The target is the late transcription coactivator of Enterobacteria phage T4.

Target sequence: MTQFSLNDIRPVDETGLSEKELSIKKEKDEIAKLLDRQENGFIIEKMVEEFGMSYLEATTAFLEENSIPETQFAKFIPSGIIEKIQSEAIDENLLRPSVVRCEKTNTLDFLL

Starting nanobody, numbered sequentially along its chain: QVQLVESGGGMVQPGGSLRLSCAASGFIFIAIEMSWVRRAPGKGPEWVSVISGLGSRTSYADSVEGRFTISRDNAKNTLYLQMNSLKPEDTALYYCARSPLDLGSGDYDYWGQGTQVTVSS

Modelled complex:
Amino acid sequence: MTQFSLNDIRPVDETGLSEKELSIKKEKDEIAKLLDRQENGFIIEKMVEEFGMSYLEATTAFLEENSIPETQFAKFIPSGIIEKIQSEAIDENLLRPSVVRCEKTNTLDFLL
Amino acid sequence: QVQLVESGGGMVQPGGSLRLSCAASGFIFIAIEMSWVRRAPGKGPEWVSVISGLGSRTSYADSVEGRFTISRDNAKNTLYLQMNSLKPEDTALYYCARSPLDLGSGDYDYWGQGTQVTVSS
């Protein structure tokens, strides 16, 4: 186990760039953020497919693994994933209460 | 519980090659950027390379670009560093580390115990 702090290591230091280089770097950073968000969406899709998670569960797990507060999810999660979470929530509310109530009255109370 | 276990280090002559592995467990590996960091004797830690969760983006320190290749196998929860054209200044203890996307300082939250790479004639 190391005793030194890894917190002193950082990717490329942006200080010391010229004004022109800072403008070019800023544009590349915005493009990188768009590509990162799209990749995050693909990661979440794979988590849904491979781990049997709902979109809400996969997104929540992704945010938690990356220490992202829920108030900032729009920076990291593409809108297509948000729409799927919303669609799941609507479908679950329409189906679960009705199905659970029917099964309770028709099948399990009689056996207990 | 997060565990990161590095392996594949050893002694090689200058110009040689080594492949490091990092076995990851206890977390959702695909969700996290992973990094290699090294510490040479008597020196502070130095970032070496980073790879995105799907492996679509990689970046390298200037000192290793063109010689080292980071990769990951998400089915095996394993991170790799292929090191070619090794130089004596690459001698260090090499660590794999998790790089959460929204650490305020860009810090690492977990790292292993490291694997020693020694390049000497």

Every structure and effect on binding described here is a computational prediction, not a measurement.

Problem: Binder Arg57, in CDR2, forms a salt bridge with target Asp36. What does R57K do?

Solution: It is computed to be neutral and is not kept. In a shifted pose, Lys57 retains the bridge, rests against target Leu34 and Leu35, and hydrogen-bonds to the Leu34 backbone. The conserved positive charge probably explains the tolerance.

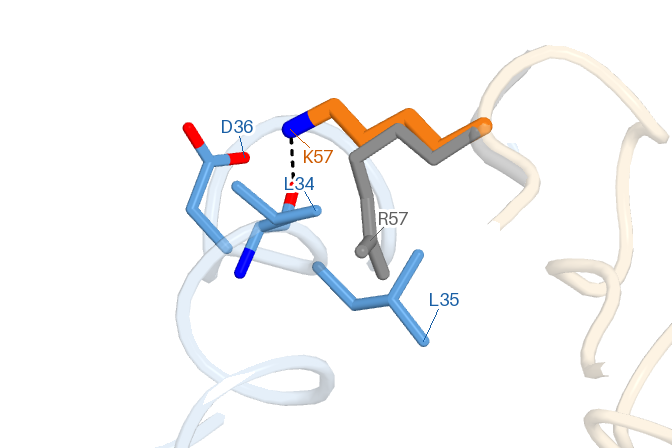
R57K is overlaid on the new pose, with the old side chain gray, the new one orange, and target Leu34, Leu35 and Asp36 blue. Each close-up shows one of several predicted models, with close polar atoms joined by dashes; the description keeps to bonds found in a majority of the models.

Problem: Ala31 in CDR1 lies against target Phe62 and Glu65, its backbone hydrogen-bonded to Asn66. How does A31L fare?

Solution: The mutant is computed to be strongly unfavorable. No reliable pose emerges, perhaps because leucine is too large for this spot.

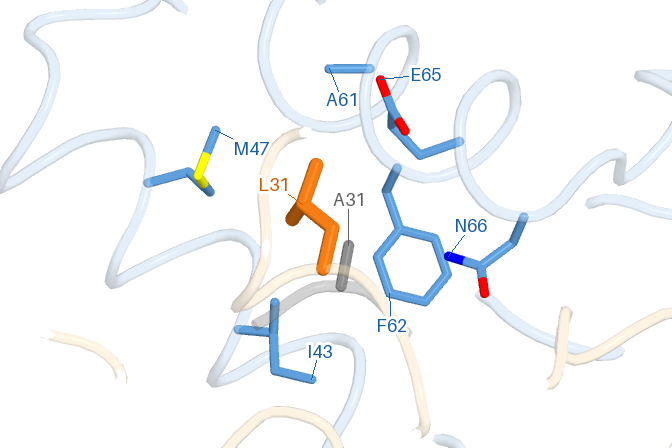
A31L is shown with target Phe62, Glu65 and Asn66.

Problem: What if A31Y puts an aromatic ring at that same position beside target Phe62?

Solution: This too is computed to be highly unfavorable. The binder's placement becomes uncertain, again suggesting limited room.

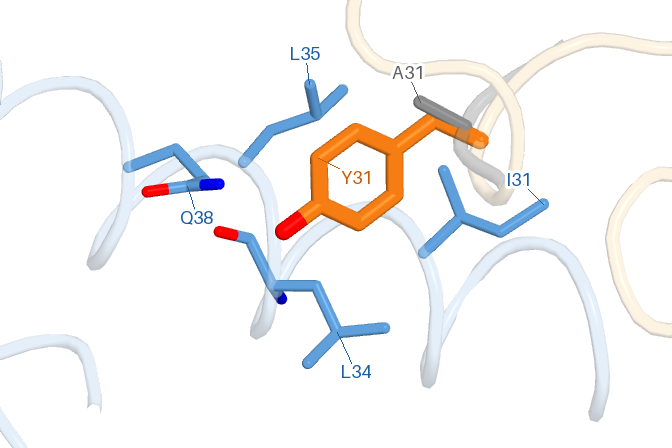
A31Y is overlaid near target Ile31, Leu34, Leu35 and Gln38.

Problem: R57G removes the binder side chain that pairs with target Asp36. What follows?

Solution: The effect is computed to be strongly unfavorable, with no dependable complex. Losing the charge is a plausible cause, as is added loop flexibility.

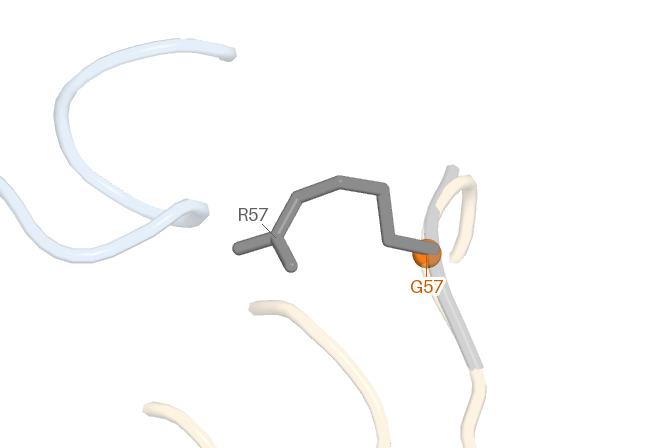
R57G is overlaid with no target residue close enough to draw.

Problem: Asp107 in CDR3 rests on target Asn7. What does D107S change?

Solution: D107S is computed to be favorable and enters the working design. Ser107 only grazes target Asn7, so its contacts do not explain the gain. Shedding a negative charge may suit this acidic target.

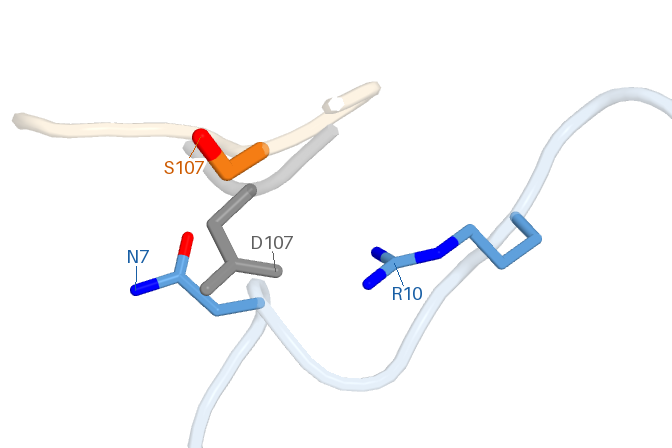
D107S appears beside target Asn7 and Arg10.

Problem: How does R57Y, which trades the binder's bridge to target Asp36 for a ring, compare with this working design?

Solution: It is computed to be very unfavorable and yields no trustworthy pose. Bulk apparently cannot replace the positive charge.

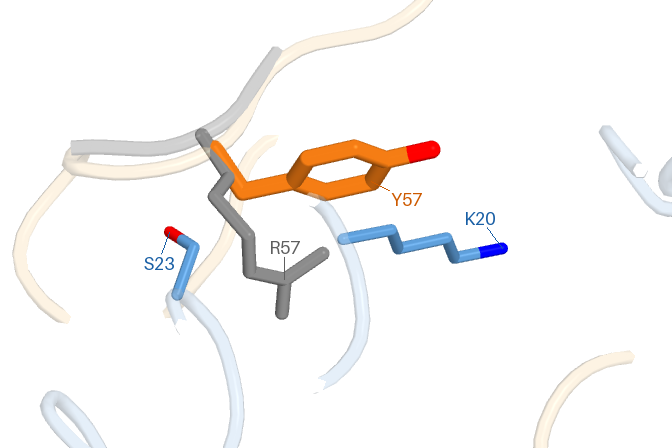
R57Y is overlaid near target Lys20 and Ser23.

Problem: Ile30 in CDR1 nestles against Ile43 and Lys46 on a target helix. What comes of I30Y?

Solution: The change is computed to be strongly unfavorable. The binder cannot be placed reliably, possibly because tyrosine overfills a site suited to a compact aliphatic group.

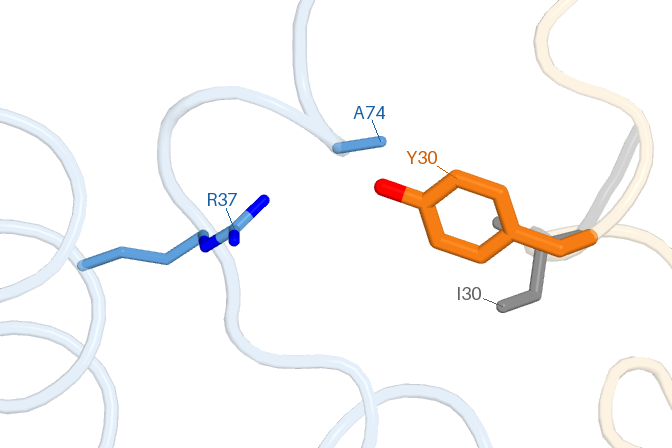
I30Y is overlaid near target Arg37 and Ala74.

Problem: Binder Ala31 adjoins target Phe62, CDR2 Leu54 covers target Glu39, Phe42, Ile43 and Lys46, and CDR3 Tyr108 contacts target Leu6 and Asn7. What do A31F, L54K and Y108W do together?

Solution: The trio is computed to be highly unfavorable, leaving the pose unresolved. Crowding at binder position 31 would fit the earlier mutants, but no single mutation can be blamed.

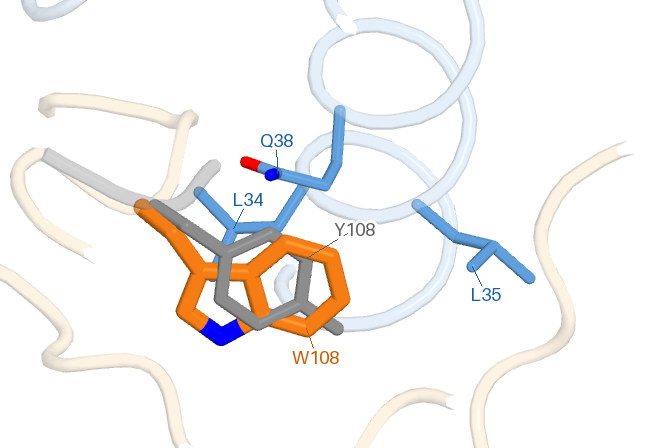
Y108W is overlaid near target Leu34, Leu35 and Gln38.

Problem: In CDR3, Leu101 touches target Phe62, Asn66 and Phe76, while Leu103 has no consistent partner. What about L101I with L103S?

Solution: The pair is computed to be neutral and is set aside. The pose shifts, Ile101 exchanges target Phe76 for Ile68, and Ser103 hydrogen-bonds to target Asp29. Gains and losses may cancel.

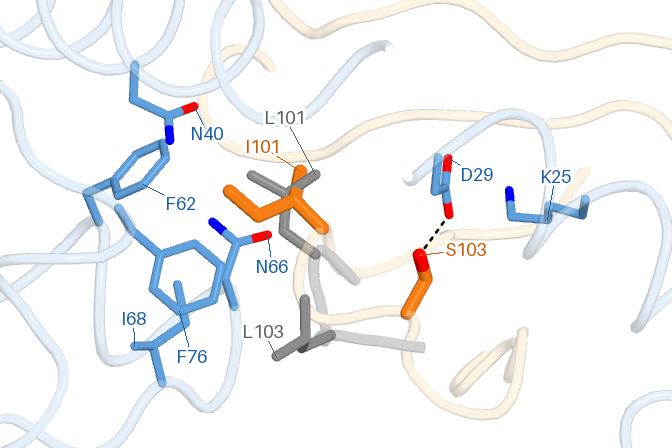
L101I and L103S are overlaid among target Asp29, Phe62, Asn66, Ile68 and Phe76.

Problem: CDR3 Gly106 skims target Ile9 and Arg10, and binder Ser107 brushes target Asn7. How do G106Y and S107E fare?

Solution: Together they are computed to be very unfavorable, with no reliable docking. The added bulk, the returning negative charge or both could be responsible.

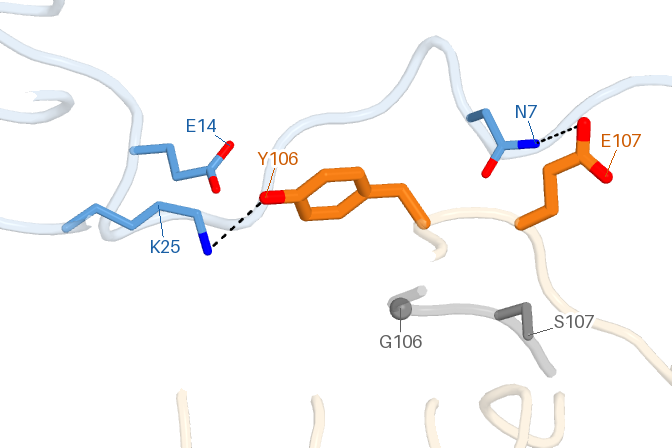
G106Y and S107E appear with target Asn7, Glu14 and Lys25.

Problem: In CDR2, Gly55 lightly touches target Glu39 and binder Ser56 hydrogen-bonds to it, while CDR3 Ser107 grazes target Asn7. What happens with G55K, S56Y and S107I?

Solution: This mutant is computed to be strongly unfavorable, and its pose is uncertain. Disturbing the small residues around target Glu39 is one possible cause among several.

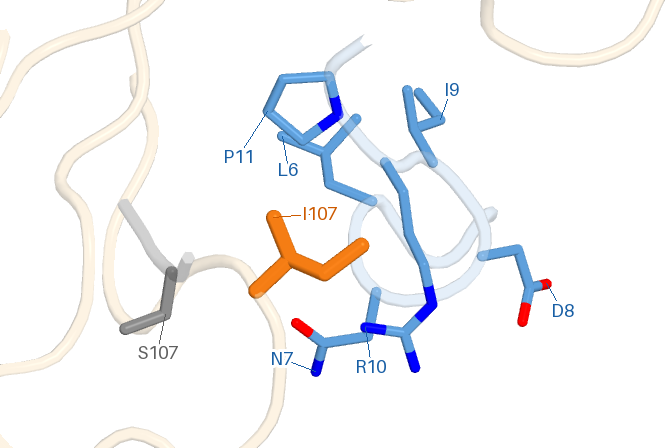
S107I is shown along target residues Leu6 to Pro11.

Problem: Ile28 in CDR1 leans on target Met47 and Glu65. Does trimming it with I28V matter?

Solution: Yes, the trim is computed to be unfavorable. Val28 keeps both partners and makes a backbone hydrogen bond to target Glu65, but binder Ile32 and Trp47 lose contacts. Valine may fill the hydrophobic patch less completely.

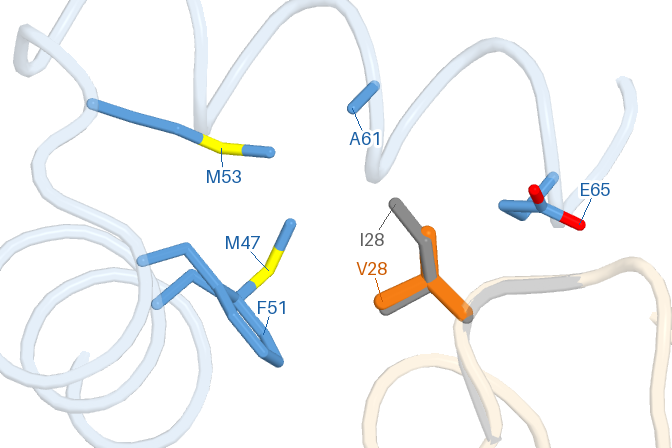
I28V appears with target Met47, Phe51 and Glu65.

Problem: Binder Arg57 pairs with target Asp36, and binder Gly106 just reaches target Ile9 and Arg10. What is the effect of R57T plus G106Y?

Solution: It is computed to be highly unfavorable, and no credible pose results. Both mutations echo earlier setbacks, though their effects cannot be separated.

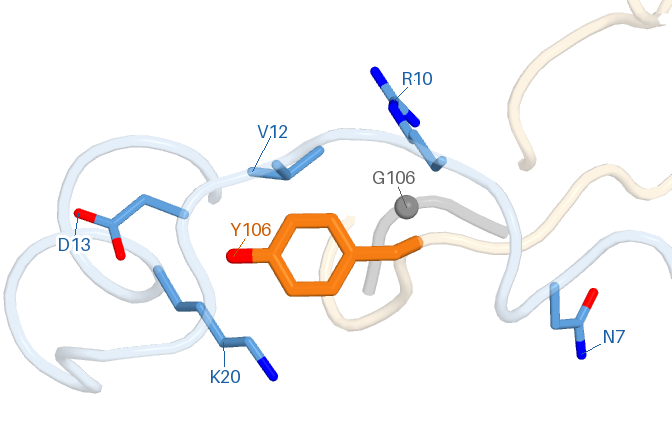
G106Y is overlaid near target Asn7, Arg10 and Val12.

Problem: In CDR3, Ser99 makes no lasting contact and Asp102 now only brushes target Phe76. What do S99N and D102Y bring?

Solution: They are computed to be favorable, and both join the working design. Tyr102 spreads over target Ser67, Ile68, Pro69, Gln72 and Phe76 and forms a main-chain hydrogen bond with Asn66, which binder Asn99 scarcely touches. The ring covering this partly hydrophobic loop is the likelier contributor, although neither mutation is tested alone.

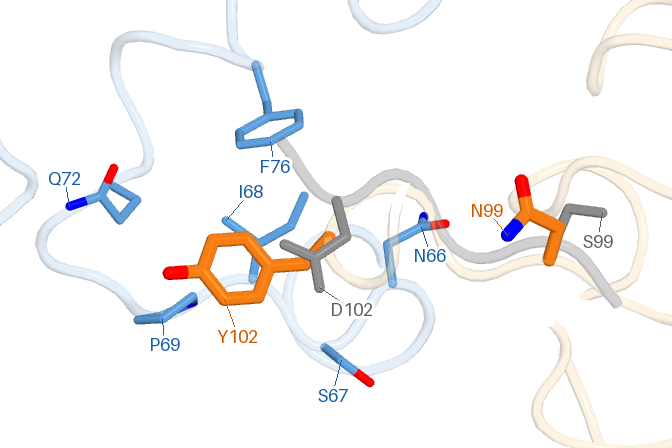
D102Y and S99N are shown with target Asn66, Ile68, Pro69 and Phe76.

Problem: Binder Gly106 now skims target Leu6, Asn7 and Ile9. What does G106L do?

Solution: Computed to be neutral, it is not adopted. Leu106 settles against target Ile9 and Pro11, so extra packing on this loop seems to add little.

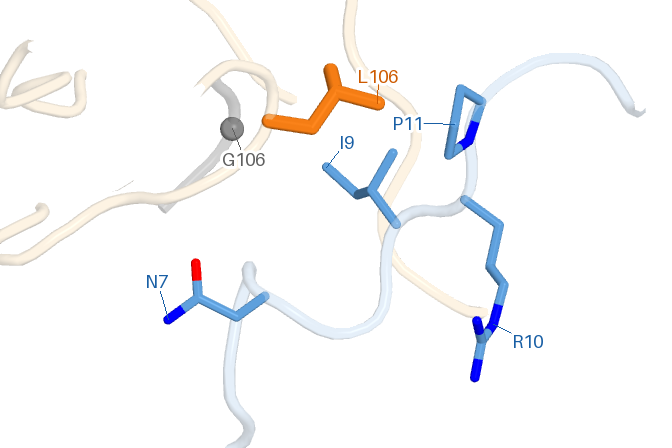
G106L appears beside target Asn7, Ile9, Arg10 and Pro11.

Problem: CDR1 Glu33 lacks a steady partner, CDR2 Ser52 hydrogen-bonds to target Glu39, and binder Arg57 now bridges target Asp36 and Glu39. How do E33S, S52N and R57K fare?

Solution: The combination is computed to be favorable, and all three enter the working design. Asn52 keeps the hydrogen bond and Lys57 the bridge to target Asp36. Both pack against target Leu34, which binder Ser33 grazes. Binder Trp47 and Val50 also gain contacts along that helix. Removing an acid near the acidic target surface may help, but the credit cannot be divided, and R57K alone is neutral in the starting design.

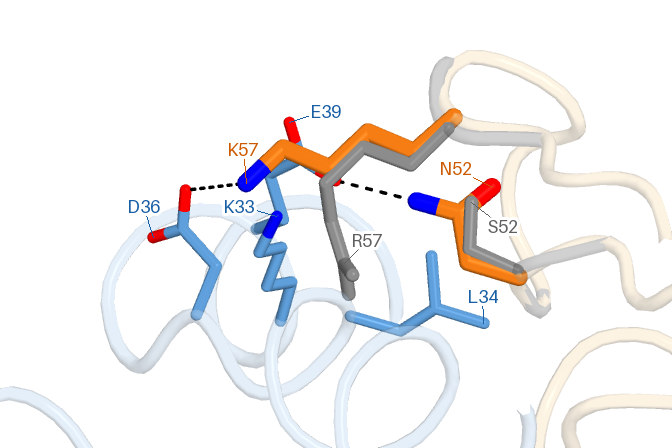
R57K and S52N are overlaid near target Lys33, Leu34, Asp36 and Glu39.

Problem: Pro100 in CDR3 sits against target Asn66. What follows from P100K?

Solution: The effect is computed to be neutral, so proline stays. Lys100 finds no stable partner and binder Leu101 loses contacts, while binder Ala31 and Ile32 gain packing that may compensate.

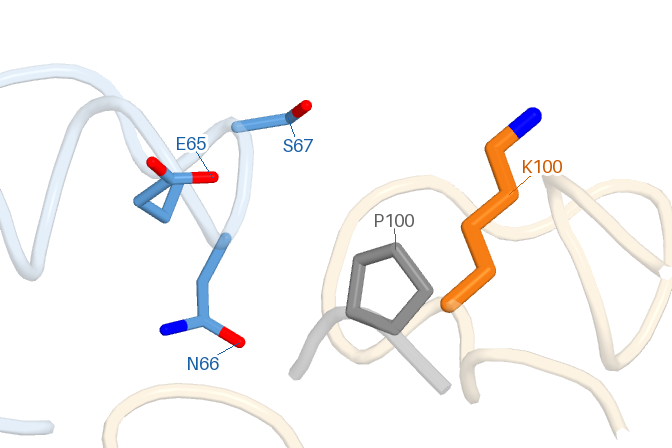
P100K is shown with target Glu65, Asn66 and Ser67.

Problem: Binder Leu101 contacts target Phe62, Asn66, Ile68 and Phe76, and binder Tyr102 covers the loop around target Pro69. What do L101H and Y102M do?

Solution: The pair is computed to be unfavorable and is dropped. Both positions keep their partners, and His101 adds target Leu35 and a hydrogen bond to target Asn40, so these contacts do not explain the decline. Burying a polar histidine or losing the tyrosine ring may be costly.

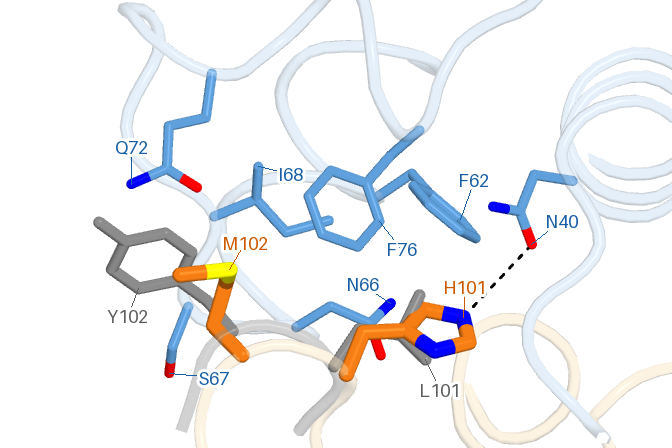
Y102M and L101H appear among target Asn40, Phe62, Asn66, Ile68 and Phe76.

The best design carries E33S, S52N, R57K, S99N, D102Y and D107S, and is computed to be far more favorable than the start.

Final sequence: QVQLVESGGGMVQPGGSLRLSCAASGFIFIAISMSWVRRAPGKGPEWVSVINGLGSKTSYADSVEGRFTISRDNAKNTLYLQMNSLKPEDTALYYCARNPLYLGSGSYDYWGQGTQVTVSS

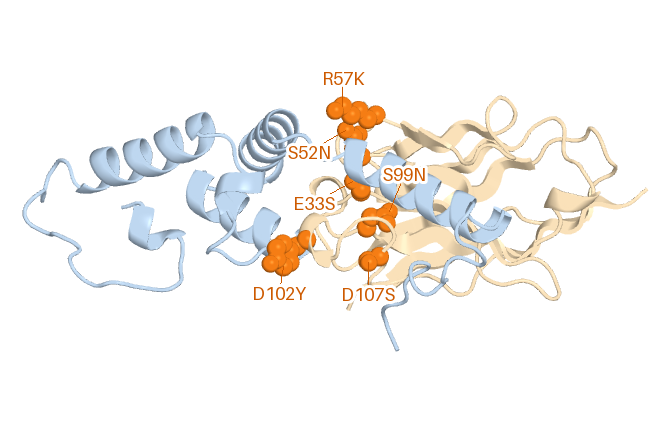
The final complex shows the target in pale blue, the binder in pale orange and the mutated side chains as orange spheres.

Against this target, the predictions favor a CDR1 that fits closely against the helices bearing target Ile43, Met47 and Glu65, using isoleucine at binder positions 28 and 30 and a small residue at 31. In CDR2, they favor compact hydrogen-bond donors at 52 and 56 for target Glu39 and a positive charge at 57 for target Asp36, with binder Leu54 retained against target Phe42 and Ile43.

In CDR3, the preferred pattern is an aliphatic residue at 101 against target Phe62, tyrosine at 102 over the loop around target Pro69, and backbone hydrogen bonds from both to target Asn66. Serine is favored over aspartate at binder position 107. Every accepted mutant removes an acidic side chain, which suggests limiting negative charge on the binding face. The changes to avoid are bulky residues at binder position 31, tyrosine at 30, shortening Ile28 and losing the charge at 57.